The target is a CheW-like domain-containing protein from Halieaceae, and the sequence may represent just one domain of it. The binder is a 126-residue nanobody.

Target: MSEYVNETLDLAALPLADGRQVLLPLLTLAEVQQVKFEAGDAADLGTLKWRGHDIEVVSLEAFCGLDAAPREQHTTVGIFRANKDSKQPFQALAFCGLAAHMNVNAEQVETEALPEGGNFASAATINGETYLIPSLEALGYKEGTVH

Starting nanobody: QVQLQESGGGLVQAGGSLTLSCAVSGLTSLIYAMGWFRQAPGKEREFVAAIKWSGGSTYYTDSVKGRFTISRDNAKNTVFLQMNSLKPEDTAVYYCAATWANNGRPISSEGIFQYWGQGTQVTVSS

Co-folded model of the target and the binder:
Amino acid sequence: MSEYVNETLDLAALPLADGRQVLLPLLTLAEVQQVKFEAGDAADLGTLKWRGHDIEVVSLEAFCGLDAAPREQHTTVGIFRANKDSKQPFQALAFCGLAAHMNVNAEQVETEALPEGGNFASAATINGETYLIPSLEALGYKEGTVH
Amino acid sequence: QVQLQESGGGLVQAGGSLTLSCAVSGLTSLIYAMGWFRQAPGKEREFVAAIKWSGGSTYYTDSVKGRFTISRDNAKNTVFLQMNSLKPEDTAVYYCAATWANNGRPISSEGIFQYWGQGTQVTVSS
Repeated sequence: MSEYVNETLDLAALPLADGRQVLLPLLTLAEVQQVKFEAGDAADLGTLKWRGHDIEVVSLEAFCGLDAAPREQHTTVGIFRANKDSKQPFQALAFCGLAAHMNVNAEQVETEALPEGGNFASAATINGETYLIPSLEALGYKEGTVH
Repeated sequence: QVQLQESGGGLVQAGGSLTLSCAVSGLTSLIYAMGWFRQAPGKEREFVAAIKWSGGSTYYTDSVKGRFTISRDNAKNTVFLQMNSLKPEDTAVYYCAATWANNGRPISSEGIFQYWGQGTQVTVSS
């Protein structure tokens, strides 16, 4: 058996309420918490205190420029690291389901046209499923800082 | 604390059907896969089925292919096992299991699963 370089990516797949999934690098994820919200204003998911930070909770949909899911449908909050030099070091995103770990080989990825609506940097098909990739600028990363 | 709660077990006649469900709570990490294992009295626990949480790829042990279907509902944090054409040899305690990674091992490997339910009994009478 020959030794070779295996180029794979570890990604967090986050569910949108409409069944599509959003990808972020696994390295940006600090923690996941299961949550329960009562019905109410979907734009008001409150704040959480996490390791000395007060972090506003934002729906994944709103983060992606889409209409937020109904408040009570959010079951999970992911806490994501922004660029360490940014003024807002963490982003708390709420979503409707469990976050999934994906390990993806670059050969599996087929680039797709961006959908109408939302603020996405790209879209891809992996094993017959479509995934949306948000702009990393929302986490304080700039062009050329992610290799 | 992570909890996996099975339900849907019971007594069923051979040839019948049963649906197991397993809800996840308290998870503080990503999930890679969920699956079902079973253990008959006096036997080792064996792999039944698994599903990768993203993408939904499914895996089955040979003895259940074509009869059992694993699925999930991410909005409810729940995995299901639809069991059709049940046989007395399917009698066992069924355990739900979950893992955050496979560490390069097969998804059927019991050792990759870090979270386990209490089990639910399925009894198939002849």

The site centres on target residues 96–104, a loop running into a strand, with neighbours including A12, Q21, L26, L29, V32, Q34, T75, T76 and Y131. Both chains are numbered sequentially, without an antibody numbering scheme. None of these binders has been made or assayed; all structures and binding effects are computed. Each mutant is compared with the parent sequence, the best design up to that point, and every replacement is in the binder.

## Mutant 1

What does T28A/M34N do to the starting nanobody?

Prediction: The modelled interaction gets much weaker, and no reliable pose emerges. Binder T28 pairs with target V32 through backbone atoms, which alanine also has, and binder M34 makes no lasting target contact. The contacts leave this loss unexplained, though asparagine at the usually buried position 34 could disturb the fold.

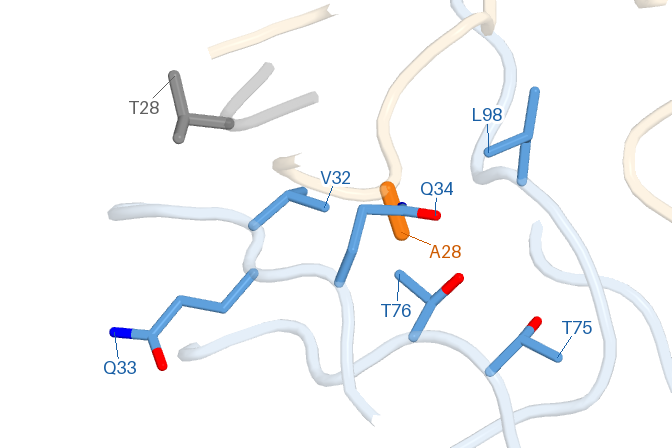
T28A overlaid on the parent pose near target V32 and Q34, with the old side chain gray, the new one orange and target residues blue. Here and below, any dashes link polar atoms that lie close in one sampled model; only those that persist from model to model count as bonds in the text.

## Mutant 2

How does G26S/L27W/S54G fare?

Prediction: It is expected to enhance affinity and becomes the parent sequence. In CDR1, L27 touched only target L98. The broad tryptophan ring also covers target Q34 and T75, and W27 hydrogen-bonds to T76. The backbones of binder S26 and W27 bond to target Q34. In CDR2, G54 gives up serine's packing on target M102 but bonds to Q21 and Y131 through its backbone. Tryptophan plausibly contributes most, though it is not isolated.

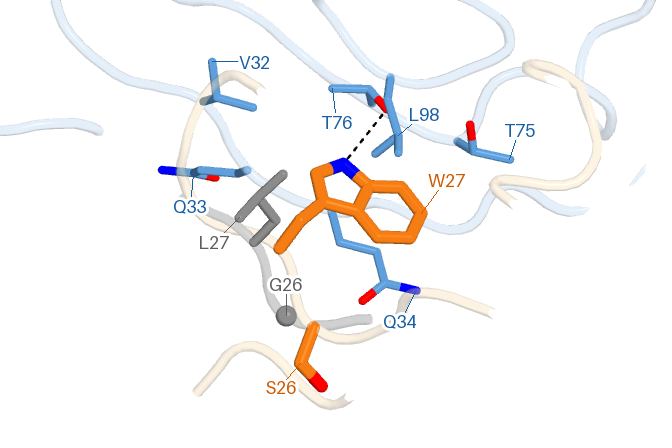
L27W and G26S beside target Q34, T75, T76 and L98.

## Mutant 3

What follows from S26Y/L30S?

Prediction: Affinity is expected to fall sharply, with no dependable pose. Binder L30 occupies a largely nonpolar pocket formed by target A12, L26, L29 and A99–H101. Small, polar serine would probably leave it underfilled, although the bulky binder Y26 may share responsibility.

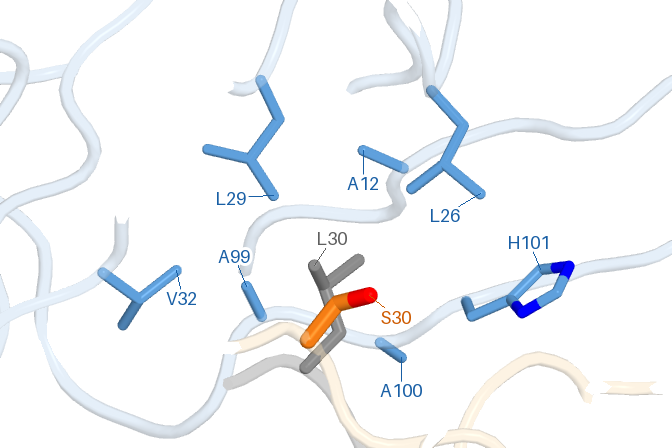
L30S among target A12, L26, L29 and A99–H101.

## Mutant 4

What happens with S26G/W27L/T28A?

Prediction: The modelled interaction becomes far weaker. Leucine at 27 retains only target L98, and the bonds from binder 26 and 27 to target Q34 disappear. Binder V24 also leaves target L98, and binder W100 loses its bond to target H101. Position 28 only grazes target V32 before and after, so contacts say little about its share.

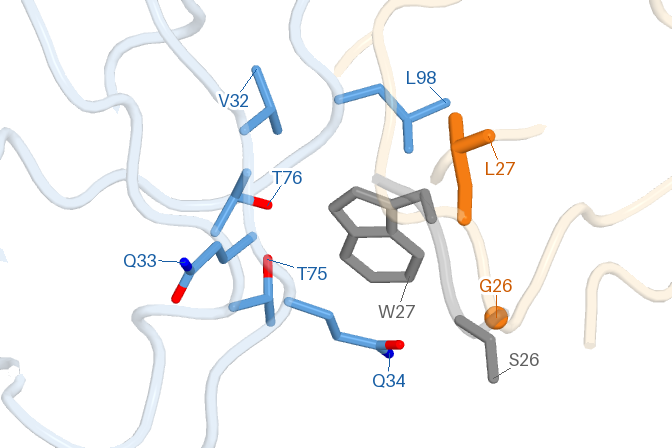
W27L and S26G near target Q34, T75, T76 and L98.

## Mutant 5

How does S26G/W27L/A101Y compare with the parent sequence?

Prediction: It is expected to reduce affinity. Here binder L27 holds on to target Q34 but lacks tryptophan's contacts with T75, T76 and L98. In CDR3, Y101 finds no stable partner where alanine brushed target H101, and neighbouring W100 loses its bond to that histidine.

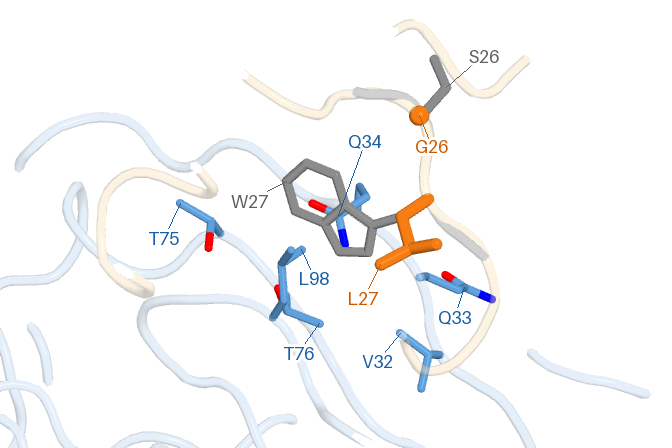
W27L and S26G with target V32–Q34, T75, T76 and L98.

## Mutant 6

What is the effect of W27L/G54S/A101S?

Prediction: The modelled interaction gets weaker. Binder S54 bonds to target Q21 and Y131 and regains packing on M102, while binder S101 has no persistent contact. L27 touches only target L98, and binder S26, though retained, loses its bond to target Q34. This suggests that the larger ring helps position the surrounding loop.

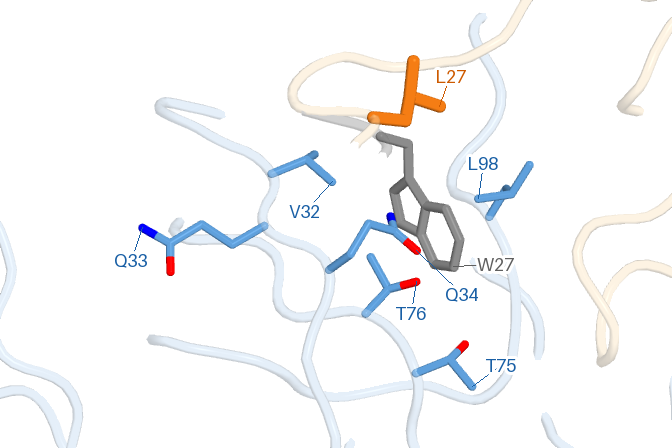
W27L beside target Q34, T75, T76 and L98.

## Mutant 7

Where does W27V/Y32Q leave the interaction?

Prediction: It is modelled as much weaker, without a trustworthy pose. Valine is probably too short to span target Q34, T75 and L98, and it lacks tryptophan's side-chain hydrogen-bond donor. Binder Y32 only skims target H101 in this parent, so its role is unclear.

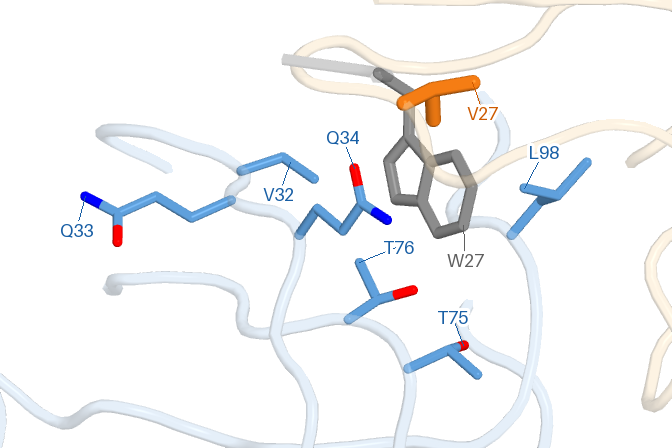
W27V near target Q34, T75, T76 and L98.

## Mutant 8

What does W53M/G54E/G55Y do in CDR2?

Prediction: A large loss of affinity is expected, and the pose is uncertain. Binder W53 rested on target L98 and A100, and G55 lay lightly against M102, E129 and Y131. The backbone of binder G54 bonds to target Q21 and Y131, where a charged glutamate may be hard to accommodate. The three effects cannot be separated.

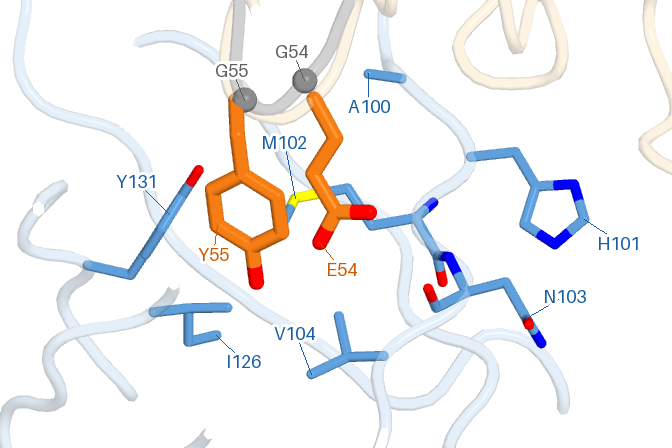
G54E and G55Y overlaid on the parent pose near target M102 and Y131.

## Mutant 9

How does L30N/G54S/G55S turn out?

Prediction: The modelled interaction weakens greatly, leaving no convincing pose. Serine at 54 was accommodated in the starting design, and binder G55 had little contact to lose. Suspicion therefore falls on L30N, which would bury a polar amide beside target L26 and L29.

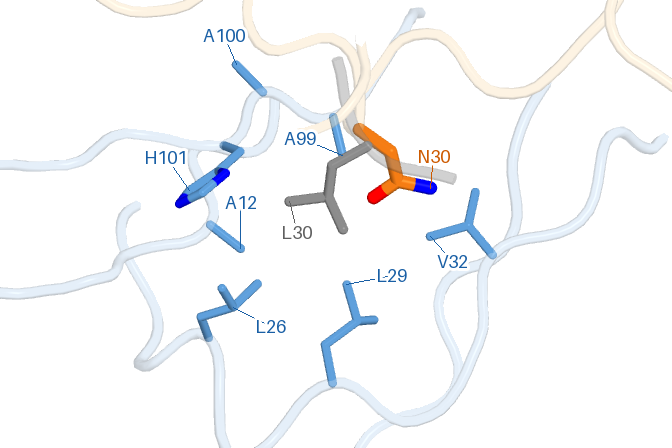
L30N overlaid on the parent pose among target A12, L26, L29 and A99–H101.

## Mutant 10

What comes of L30V/I31L/Y32R?

Prediction: These replacements are expected to reduce affinity severely, and no pose is well defined. Valine would reach less deeply into the pocket of binder L30. Binder I31 pairs its backbone with target A99 and H101, and losing its β-branched shape might loosen that pairing. Arginine also brings a positive charge near target H101.

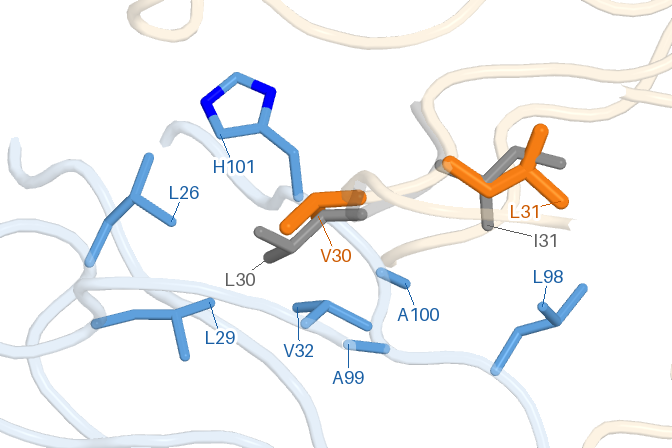
L30V and I31L beside target L26, L29 and L98–H101.

## Mutant 11

What is the result of W53L/G55H?

Prediction: The modelled interaction gets stronger, and this mutant becomes the parent sequence. Binder L53 makes only light contact with target L98 and A100, where tryptophan packed. H55, however, lies against target M102 and hydrogen-bonds to the N103 backbone, a pairing suited to a flat, polar ring and a likely source of the gain.

Other contacts shift too. Backbone bonding to target Q34 passes from binder 26 and 27 to S25, and binder N74 switches its bond from the backbone of target L98 to that of G19.

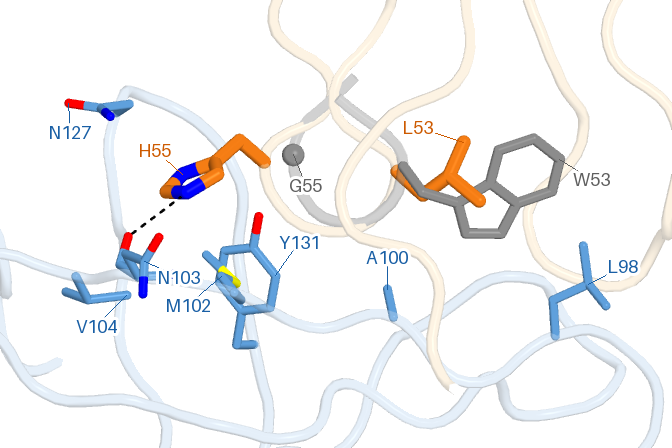
G55H and W53L near target L98, A100, M102 and N103.

## Mutant 12

How does L30M/A101S/S108T affect the complex?

Prediction: It is expected to enhance affinity and is carried forward. Binder M30 occupies leucine's pocket, dropping the contact with target V32, while binder A75 gains packing on target C96. In CDR3, position 101 still just brushes target H101 and position 108 has no regular contact. Flexible, nonpolar methionine may fit the pocket better, but the contacts do not establish why the design improves.

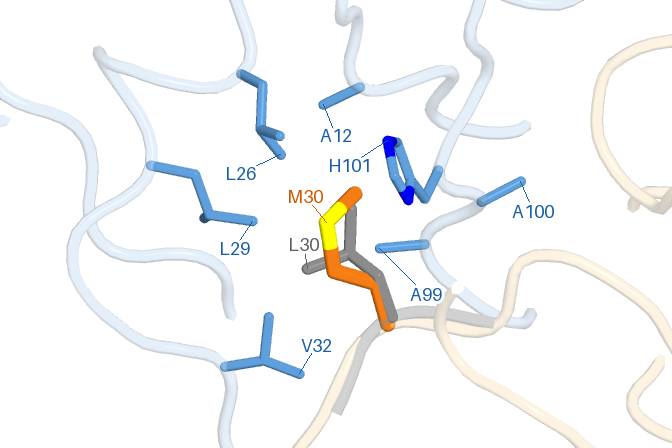
L30M among target A12, L26, L29, V32 and A99–H101.

## Mutant 13

What happens on introducing W27F/I31A/Y32F?

Prediction: The modelled interaction is far weaker, with no reliable pose. Phenylalanine at 27 stays aromatic but cannot make tryptophan's side-chain bond to target T76. Alanine at 31 may give less support to the backbone pairing with target A99 and H101. Binder Y32, which packs on target H101 in this parent, loses its hydroxyl. Any of these could matter.

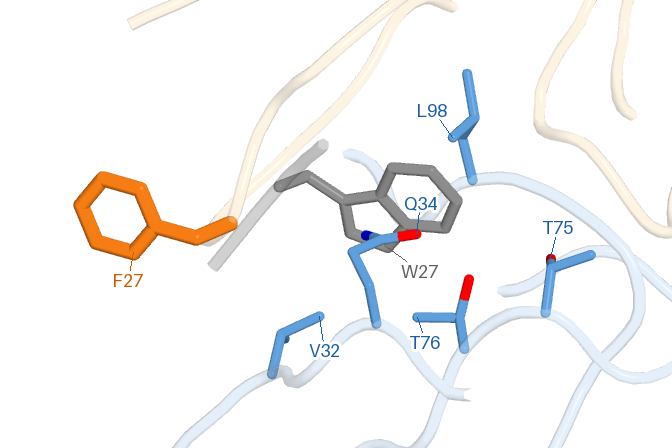
W27F beside target Q34, T75, T76 and L98.

## Mutant 14

What does S26N/G54P change?

Prediction: Expected affinity drops steeply, and the pose cannot be trusted. Binder S26 is now only in slight contact with target Q34, making proline the likelier cause. It has no backbone NH and restricts loop geometry just where binder G54 bonds to target Q21 and Y131.

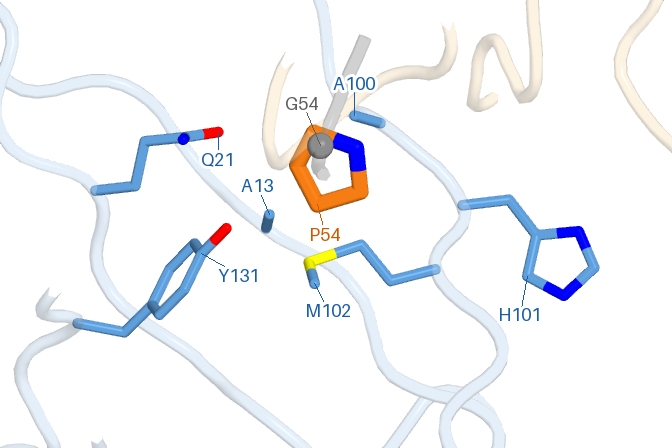
G54P overlaid on the parent pose near target Q21, M102 and Y131.

## Mutant 15

How does W27L/N102T perform?

Prediction: It is expected to reduce affinity greatly. Binder L27 keeps target L98 but loses Q34, T75 and T76. Binder S25 no longer bonds to target Q34, and binder A75 leaves target C96. Binder N102 had only a marginal contact with target N103, which threonine lacks, so the missing tryptophan is the more plausible explanation.

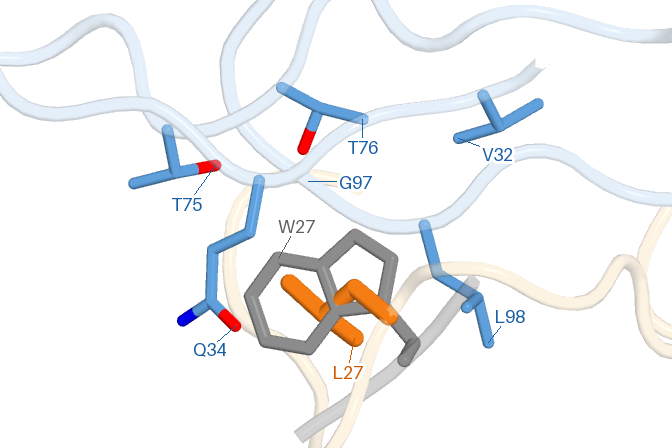
W27L with target Q34, T75, T76, G97 and L98.

## Mutant 16

What follows from I31L/L53I/G54R?

Prediction: The modelled interaction gets much weaker, and no credible pose remains. Long, charged arginine probably fits poorly where binder G54 approaches target Q21 and Y131. Leucine at 31 could also disturb the pairing with target A99 and H101, whereas binder L53 had little contact at stake.

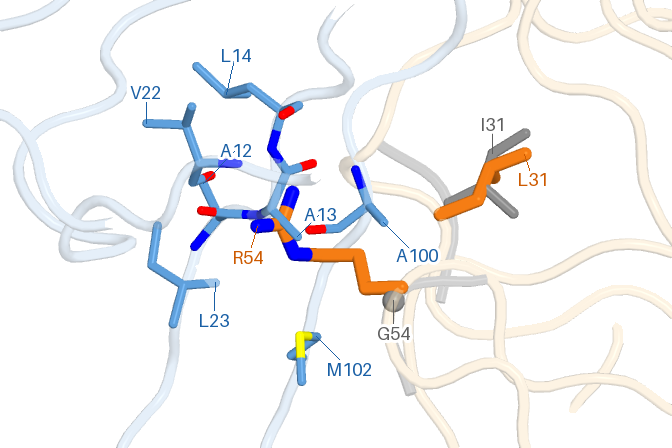
G54R and I31L overlaid on the parent pose near target A12, A13, A100 and M102.

## Mutant 17

What is the effect of S26R/Y32Q?

Prediction: A major reduction in affinity is expected, with the pose left in doubt. Glutamine removes the aromatic ring that binder Y32 lays against target H101, while arginine adds bulk and charge where binder S26 skirted target Q34. Either or both could be responsible.

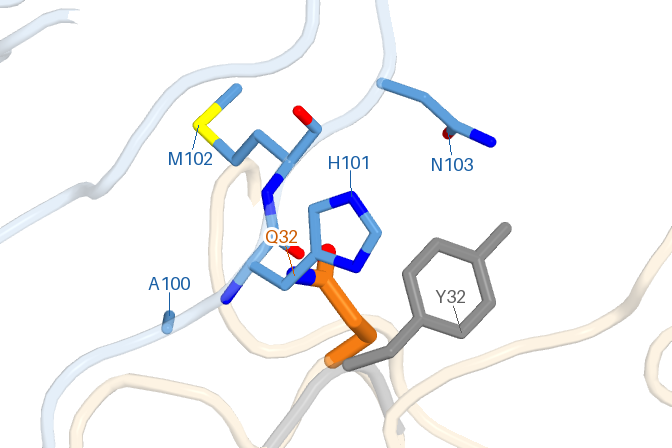
Y32Q overlaid on the parent pose beside target A100–N103.

## What this target wants

The best design is mutant 12, which carries G26S/L27W/L30M/W53L/S54G/G55H/A101S/S108T. Its interface is modelled with confidence, and its predicted interaction is much stronger than that of the starting nanobody.

Final nanobody: QVQLQESGGGLVQAGGSLTLSCAVSSWTSMIYAMGWFRQAPGKEREFVAAIKLGHGSTYYTDSVKGRFTISRDNAKNTVFLQMNSLKPEDTAVYYCAATWSNNGRPITSEGIFQYWGQGTQVTVSS

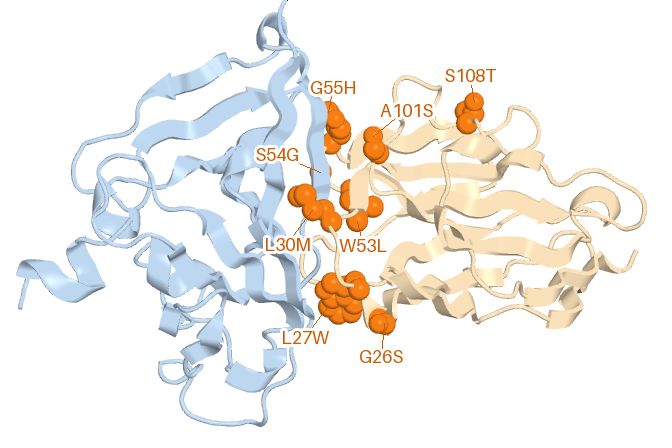
The final complex, with the target pale blue, the binder pale orange and side chains that differ from the start as orange spheres.

In CDR1, the predictions favor tryptophan at 27, spanning target Q34, T75 and L98 and bonding to T76. They favor a long nonpolar side chain at 30, methionine or leucine, for the pocket beside target A12, L26 and L29. Binder I31 pairs with the backbone of target A99 and H101, and binder Y32 packs on H101. Both are worth retaining, although neither was changed alone.

In CDR2, the predictions favor a small residue at 54, glycine in the best design, next to target Q21 and Y131. Histidine at 55, introduced together with L53, reaches target M102–V104. Binder framework residues V24, S25, N74, A75 and N77 support the interface, as does CDR3 residue W100.

The predictions disfavor smaller side chains at binder 27, short or polar ones at 30, and proline or long charged ones at 54. Because every mutant combines replacements, these preferences are inferred from patterns across the designs.